The target is Activator of HSP90 ATPase from Psychromonas sp. Urea-02u-13.

Target sequence: MVSEVSQRISANRQLTSKERFLQKLSIKQSIVINAPAHAIYQALTRSEQIPLYFPIKLVISKWRVGESVEYKGEINGLPFTDYGVIEKLVPNVCYQYRYWSDNHGTQQCAESYVTICYQLQVVNHQVTRLLMTQDNLVSEEMLTVMDEIVWPQLLTALKNHVQANYLKSQITVAL

Starting binder: MKKFEFGFEDATFLQNIDEYIEKVEKEIEEVEKNLGSEKAKKELKRLKKLKKALKAYKEAWKELIEAKKK

Predicted structure:
């Protein structure tokens, strides 16, 4: 009885070999943005800005560490929600959250959450390097698509938005 | 050289996935016309991997849609 229970517990904790390897897949990308870090941080952490550059219709958050952040949108008319928890909010330096999406084809549990981290490295007072990491991808195919197609376009859209928005704010101040 | 583009208003990778597959297939054809360098061979390998990933992603989405109908 005891040895059988120990064997069942050990077997229950065994993920499939593919699932175990996929939990370690990650993406790391950077982009240089011609704007100060505070402009980028605001674009990443203000609910009203995110839909202007990401394919997200609504962001719901109190923007506090440990509290929720929800990203809501549609794919071909089918609504989705990314259910997130904010892990880090370091002004002008770092925004990190973990999330699960009903669009990932996984069950919502601790092992299915994906971590996104944005880190800002000041190059000078008008230029910042953004480093993005995404961990715990579910498959090599998803990693390839996210790394080769999705993130380059998302980061370019973020860059274009931030640079345009910052330029507009500088014109207003000068007037 | 432009990358694949996701439109903000149309907002989904999966809405355009067949277009992305077609673009990658065309790029494969172009690279295959000029195989003669290690750079070209490396690019072909990358594009074939990307094509496989796009098709797998499309199939995973179809399975998700079918599961949601239940």
């Amino acid at each position: 009885m005891v040895s059988e229970v120990s064997q069942r517990i050990s077997a229950n904790r065994q993920l499939t070999s593919k699932e175990r390897f996929l939990q370690k897949l990650s993406i790391k990308q950077s982009i240089v943005i011609n704007a100060p870090a505070h402009a980028i941080y605001q674009a990443l952490t203000r609910s009203e800005q995110i839909p202007l550059y990401f394919p997200i219709k609504l962001v719901i958050s109190k923007w506090r560490v440990g509290e929720s952040v929800e990203y809501k949108g549609e794919i071909n008319g089918l609504p989705f929600t990314d259910y997130g928890v904010i892990e880090k909010l370091v002004p002008n330096v770092c925004y990190q959250y973990r999330y699960w999406s009903d669009n990932h084809g996984t069950q919502q549990c601790a092992e299915s959450y994906v971590t996104i981290c944005y880190q800002l490295q000041v190059v000078n007072h008008q230029v910042t390097r953004l480093l993005m990491t995404q961990d715990n991808l579910v498959s090599e195919e998803m990693l390839t698509v996210m790394d080769e197609i999705v993130w380059p376009q998302l980061l370019t859209a973020l860059k274009n938005h931030v640079q345009a928005n910052y330029l507009k704010s500088q014109i207003t101040v000068a007037l | 050289m432009k990358k694949f583009e996701f439109g903000f208003e149309d907002a989904t990778f999966l809405q355009n996935i067949d277009e992305y597959i077609e673009k990658v297939e065309k790029e494969i054809e172009e690279v295959e016309k000029n195989l003669g360098s290690e750079k070209a061979k490396k690019e072909l390998k990358r594009l074939k991997k990307l094509k496989k990933a796009l098709k797998a992603y499309k199939e995973a989405w179809k399975e998700l849609i079918e599961a949601k109908k239940k």

All structures and outcomes here are computational predictions, assessed at the interface rather than measured.

## Position 50

Problem: What happens when binder Leu50, in helix 2, changes to Ser?

Solution: The mutation is predicted to impair binding. Neither design has a reliable pose, so contacts cannot explain why. The starting sequence remains the working design.

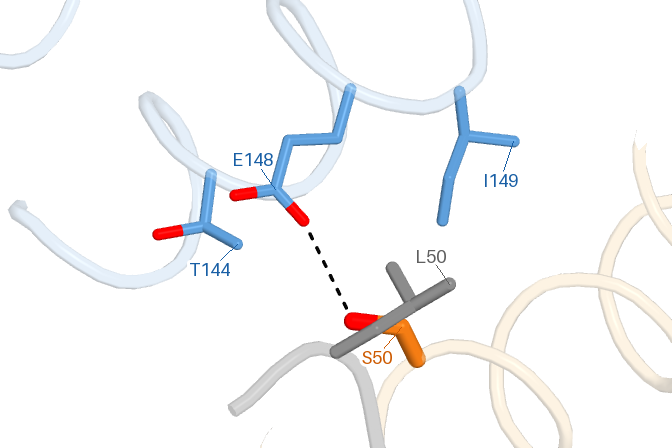
Leu50 to Ser, with the old side chain gray, the new one orange, and target Thr144, Glu148 and Ile149 blue. Each close-up shows one of several predicted models, with close polar atoms joined by dashes; the discussion ignores those that don't recur across predictions.

## Position 15

Problem: How does mutating binder Gln15 to Glu, in helix 1, affect the complex?

Solution: The modelled interaction gets stronger, and Glu15 is kept. It rests against target Asn76 and hydrogen-bonds to its backbone. A carboxylate accepts such bonds well, which may help, though Gln15 has no dependable pose for comparison.

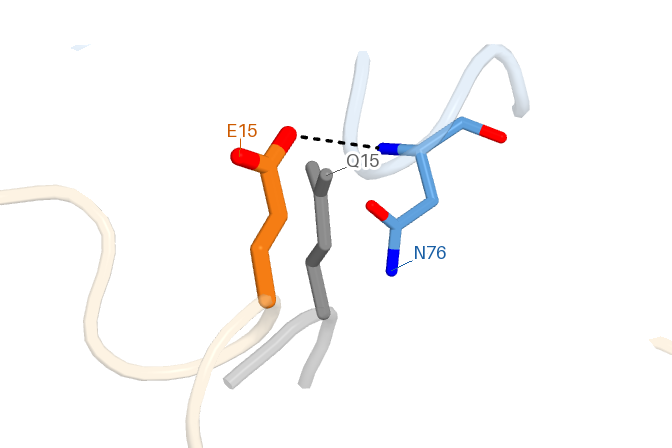
Gln15 to Glu beside target Asn76.

## Position 5

Problem: What does Glu5 to Asn do in the binder's N-terminal loop?

Solution: It is predicted to be highly advantageous, and joins the working design. Glu5 has no consistent contact, whereas the shorter, neutral Asn packs against target His104, Val138 and Met142 and hydrogen-bonds to the Asn136 backbone. The loop seems to settle: binder Lys3 gains a backbone hydrogen bond to target Ser139, while Phe4 and Phe8 reach target Met142 and Asp82, respectively.

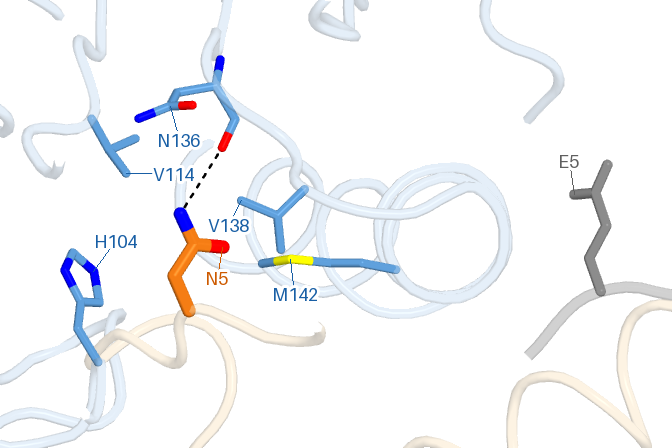
Glu5 to Asn, overlaid near target His104, Asn136, Val138 and Met142.

## Positions 1 and 2

Problem: How does the binder fare with Met1 to Ile and Lys2 to Gly at the loop's tip?

Solution: The pair is predicted to destabilize the complex and is dropped. Ile1 reaches target Gly105, where Met1 had no lasting partner, but Gly2 has no side chain to replace lysine's packing on target Thr106. Either mutation could be responsible.

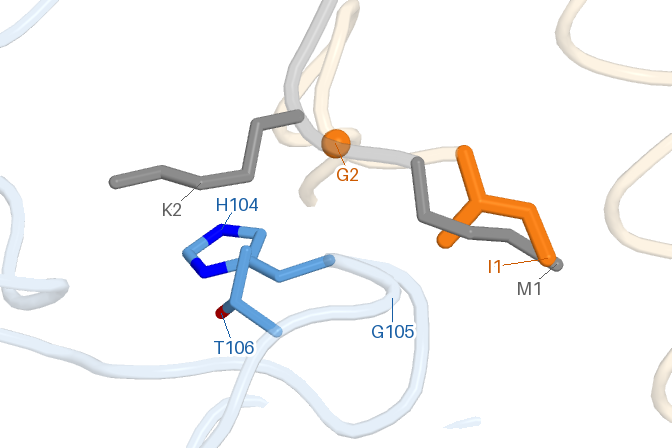
Met1 to Ile and Lys2 to Gly near target His104, Gly105 and Thr106.

## Position 57

Problem: What follows from mutating binder Tyr57 to Trp in helix 2?

Solution: Predicted binding suffers greatly, so Tyr57 stays. Tyrosine lies against target Met142 and Val145; tryptophan meets Pro55, Val150 and Leu154 in a different pose. The larger ring may not fit the original site.

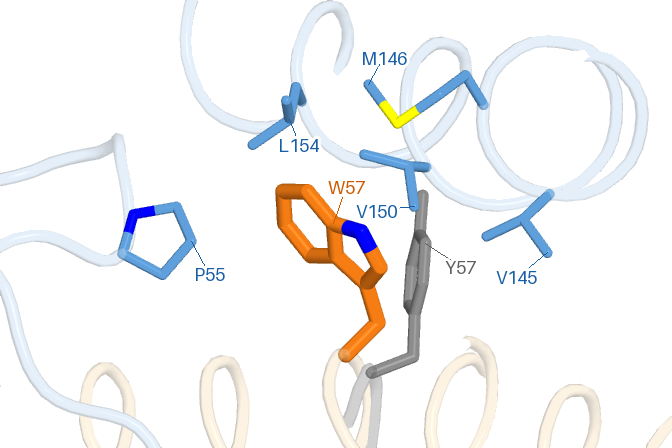
Tyr57 to Trp, overlaid near target Pro55, Val145, Val150 and Leu154.

## Positions 5 and 6

Problem: How does the binder's loop respond to Asn5 to Asp with Phe6 to Glu?

Solution: This variant is predicted to be very damaging and is discarded. The pose shifts: Asn5 loses its contacts, and Phe6's with target Ser101 and Asn103 also go. Asp5 instead touches target Val32 and forms a salt bridge with Arg129, and both new residues make backbone hydrogen bonds to Lys159. Two added charges may suit the original, partly nonpolar site poorly.

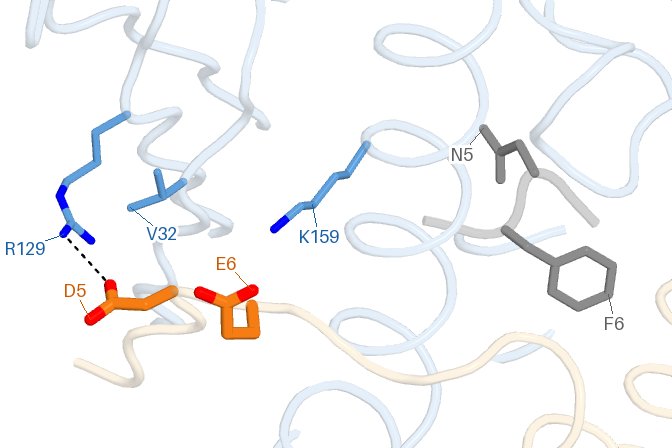
Asn5 to Asp and Phe6 to Glu, overlaid near target Val32, Arg129 and Lys159.

## Position 3

Problem: What is the effect of Lys3 to Gln in the binder's loop?

Solution: The modelled interaction gets much weaker, and Lys3 is retained. Its backbone hydrogen bond to target Ser139 disappears, and Gln3 only grazes that region. Glutamine has the same backbone, so the side chain presumably affects how the loop lies.

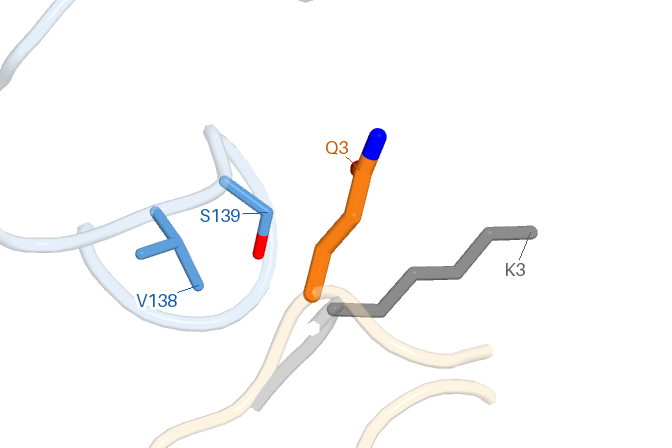
Lys3 to Gln near target Val138 and Ser139.

## Positions 10 and 20

Problem: What comes of binder Asp10 to Tyr, in the loop, with Tyr20 to Phe, in helix 1?

Solution: Together they are predicted to impair binding severely, and neither is kept. Tyr10 packs on target Met142, Met146 and Val150, where Asp10 made little contact. Phe20 still lies against target Ile149 and Gln153 but lacks the hydroxyl that bonded to Gln153. Binder Lys3 and Asn5 also lose their hydrogen bonds, so the cost may be spread out.

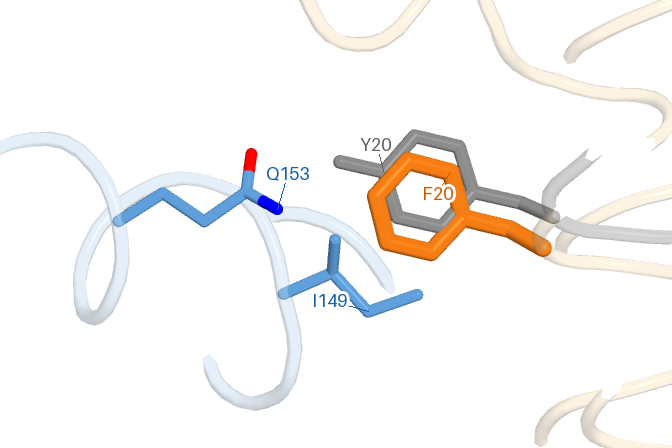
Tyr20 to Phe beside target Ile149 and Gln153.

## Position 49

Problem: How does binder Lys49 to Leu, in helix 2, turn out?

Solution: It is predicted to destabilize the complex greatly, leaving no trustworthy pose, so Lys49 stays. The lysine merely brushes target Thr144, which does not explain so large an effect.

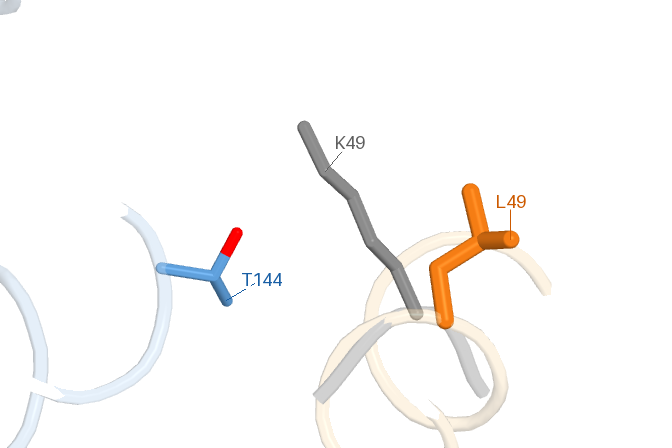
Lys49 to Leu, overlaid on the earlier pose near target Thr144.

## Positions 57 and 68

Problem: What if the binder's helix 2 takes Tyr57 to Phe and Lys68 to Ile?

Solution: Predicted binding falls sharply, and both are set aside. Phe57 preserves the packing on target Met142 and Val145, but nonpolar Ile68 cannot replace lysine's hydrogen bond to target Asn103. Loop contacts also rearrange, and the mutations' separate effects are unknown.

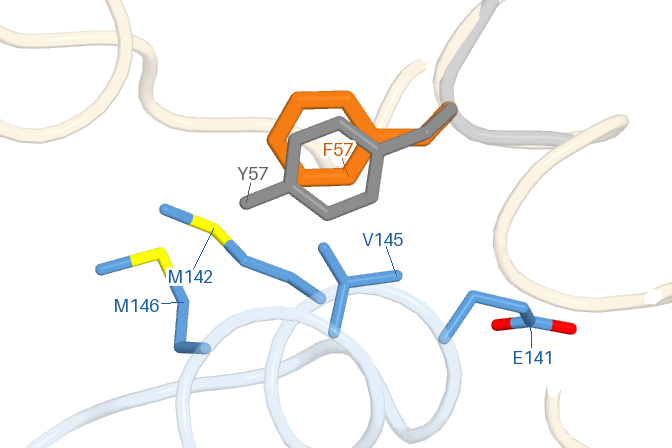
Tyr57 to Phe near target Met142 and Val145.

## Position 4

Problem: How does Phe4 to Gly play out in the binder's loop?

Solution: The mutation is predicted to be highly damaging, so Phe4 remains. Its ring packs against target Glu141 and Met142, whereas glycine only skims the surface. The pose shifts and binder Lys3 loses its bond to target Ser139, suggesting that the ring anchors the loop.

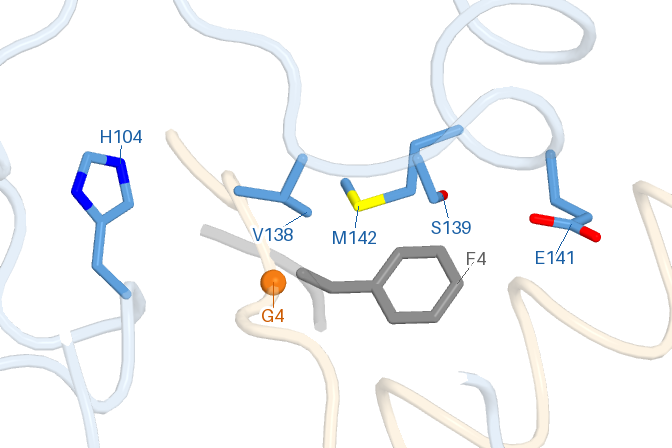
Phe4 to Gly near target Ser139, Glu141 and Met142.

## Positions 8 and 9

Problem: What do Phe8 to Pro and Glu9 to Leu do in the binder's loop?

Solution: The pair is predicted to improve binding and enters the working design. Glu9 hydrogen-bonds to target Tyr99 but sits near the like-charged Asp82. Leu9 gives up that bond and removes the repulsion, adding target Phe54 to its nonpolar partners Trp151 and Leu154. Pro8 keeps target Ile56 and Phe80, trading Phe54, Tyr71 and Asp82 for Lys72 and Gly73. Binder Trp61 and Leu64 now reach Phe80 too, while Asn5 switches its hydrogen bond from target Asn136 to His104. Charge relief plausibly helps, but neither mutation is tested alone.

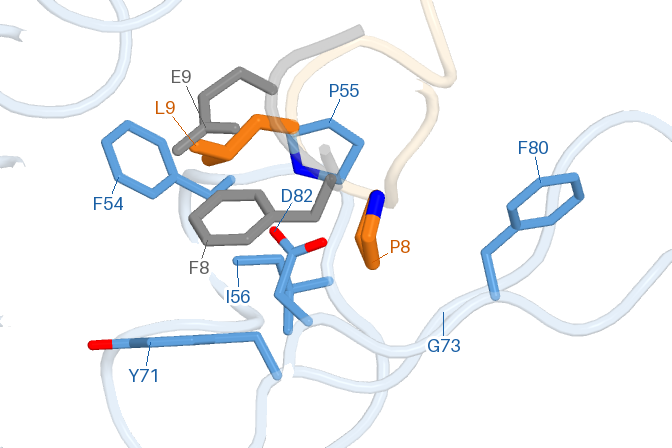
Phe8 to Pro and Glu9 to Leu near target Phe54, Ile56, Phe80 and Asp82.

## Position 5 again

Problem: In this loop, what does returning binder Asn5 to Glu do?

Solution: The reversal is predicted to be tolerated; without a gain, Asn5 stays. Glu5 loses target His104 but now packs on Val138 and Met142. Asparagine's earlier advantage apparently depends on the surrounding loop.

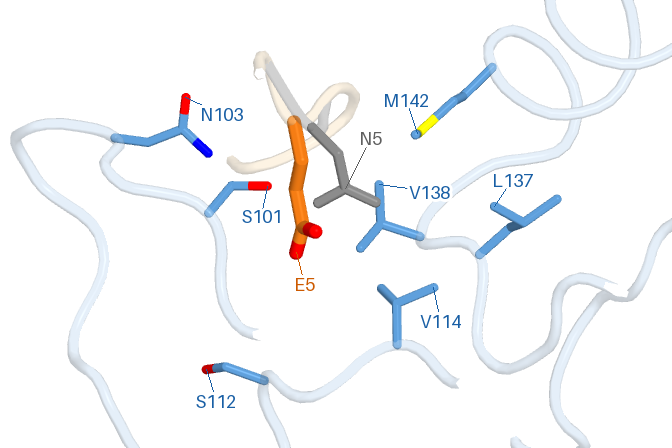
Asn5 to Glu near target Val138 and Met142.

## Position 2

Problem: What results from Lys2 to His in the binder's loop?

Solution: The modelled interaction is about as strong, and the working design is unchanged. Lys2 by now forms a salt bridge with target Glu141, whereas His2 rests on Gly105. That bridge seems replaceable.

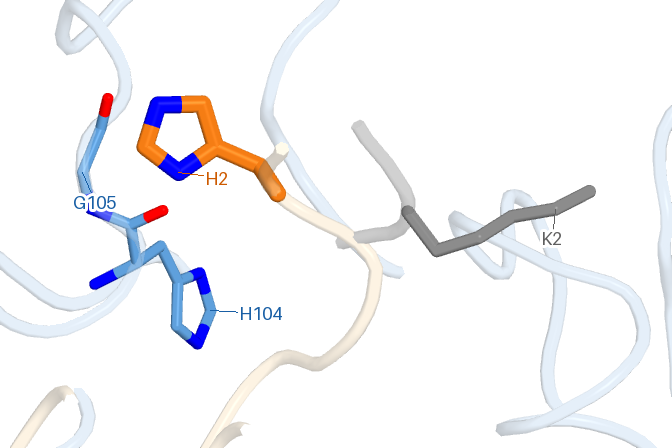
Lys2 to His, overlaid near target His104 and Gly105.

## Position 14

Problem: How does binder Leu14 to Ile, in helix 1, compare?

Solution: Predicted binding hardly changes, and Leu14 is kept. Both isomers pack against target Ile75, which appears to accept either nonpolar shape.

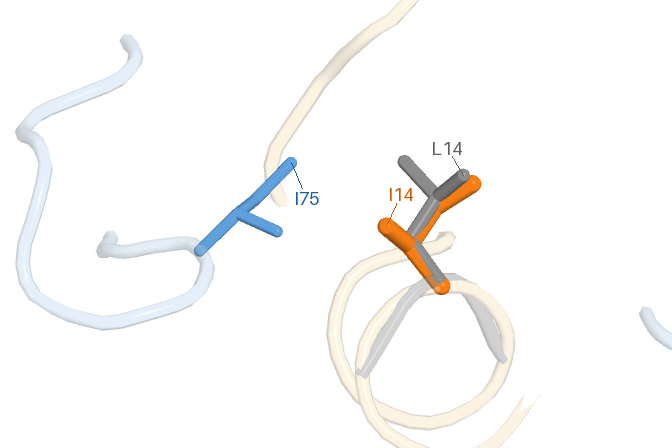
Leu14 to Ile beside target Ile75.

## Positions 6 and 50

Problem: What happens with binder Phe6 to Ser, in the loop, and Leu50 to Met, in helix 2?

Solution: The variant is predicted to destabilize the complex markedly and is dropped. Phe6 packs on target Phe80; Ser6 instead touches Met146 and makes backbone hydrogen bonds to Tyr99 and His104. Met50 retains leucine's contacts with target Glu148 and Ile149, adding Thr144. Binder Lys3 again loses target Ser139. The missing ring is a plausible cause, though not isolated.

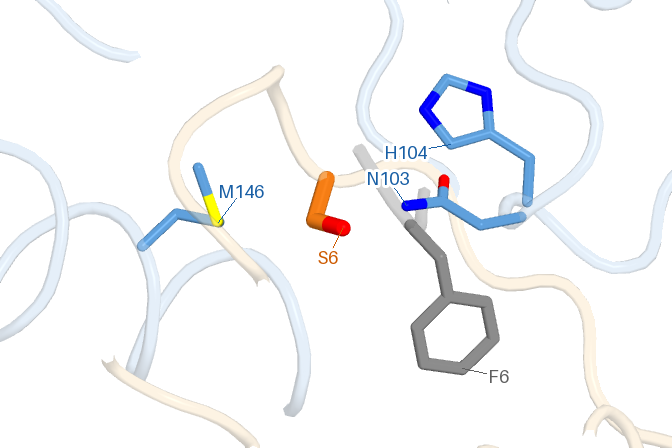
Phe6 to Ser, overlaid near target Asn103, His104 and Met146.

## Positions 61 and 68

Problem: What do Trp61 to Phe and Lys68 to Ala do in the binder's helix 2?

Solution: They are predicted to be tolerated, without advantage, and are not adopted. Phe61 covers target Ile75 and Phe80 as tryptophan does. Ala68 gives up lysine's contacts with target Phe80 and Asn103, so the lost Asn103 bond alone probably does not explain the earlier Phe57 and Ile68 result.

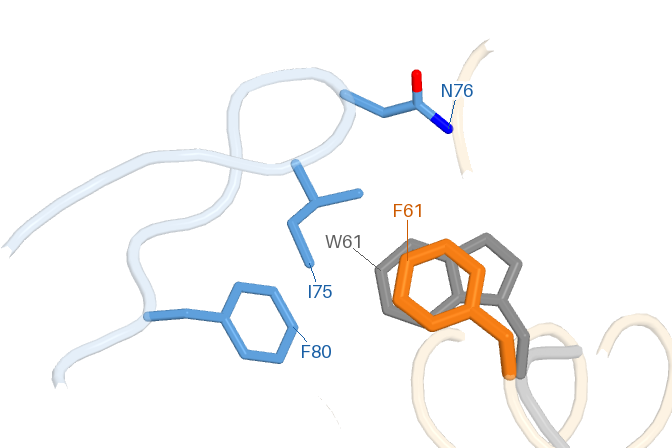
Trp61 to Phe near target Ile75, Asn76 and Phe80.

## What the predictions favor

The best design carries Glu5 to Asn, Phe8 to Pro, Glu9 to Leu and Gln15 to Glu. It has a confidently modelled interface and is predicted to bind much more strongly than the start.

Final binder: MKKFNFGPLDATFLENIDEYIEKVEKEIEEVEKNLGSEKAKKELKRLKKLKKALKAYKEAWKELIEAKKK

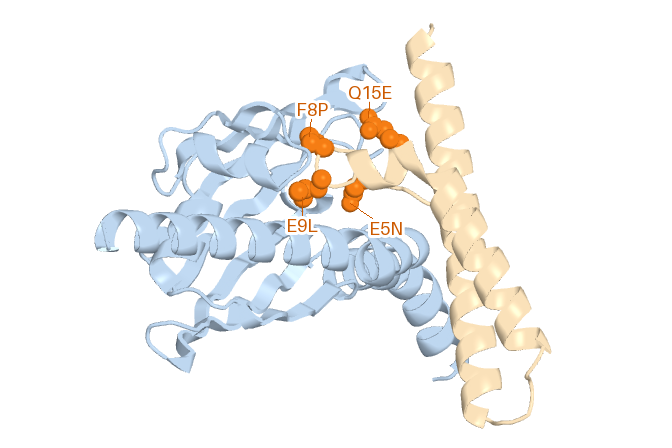
The final complex, with the target pale blue, the binder pale orange and changed side chains as orange spheres.

The predictions favor a well-seated binder loop: lysine at 3, its backbone bonded to target Ser139; rings at 4 and 6 against target Met142 and Phe80; and Pro8 with Leu9 on the nonpolar patch around target Phe54, Ile56 and Trp151. Position 5 then accepts Asn or Glu.

In the helices, they favor Glu15 at target Asn76, Tyr20 at target Gln153, Leu50 against target Ile149 and Tyr57 against target Met142 and Val145. Target Ile75 takes Leu or Ile at binder position 14 and an aromatic ring at 61. Binder positions 2 and 68 look more forgiving.

They disfavor stripping the loop's rings, enlarging Tyr57, making Lys49 nonpolar and, tentatively, placing an acid near target Asp82. Every variant that loses the Ser139 bond is predicted to bind much more weakly, even when it gains other contacts.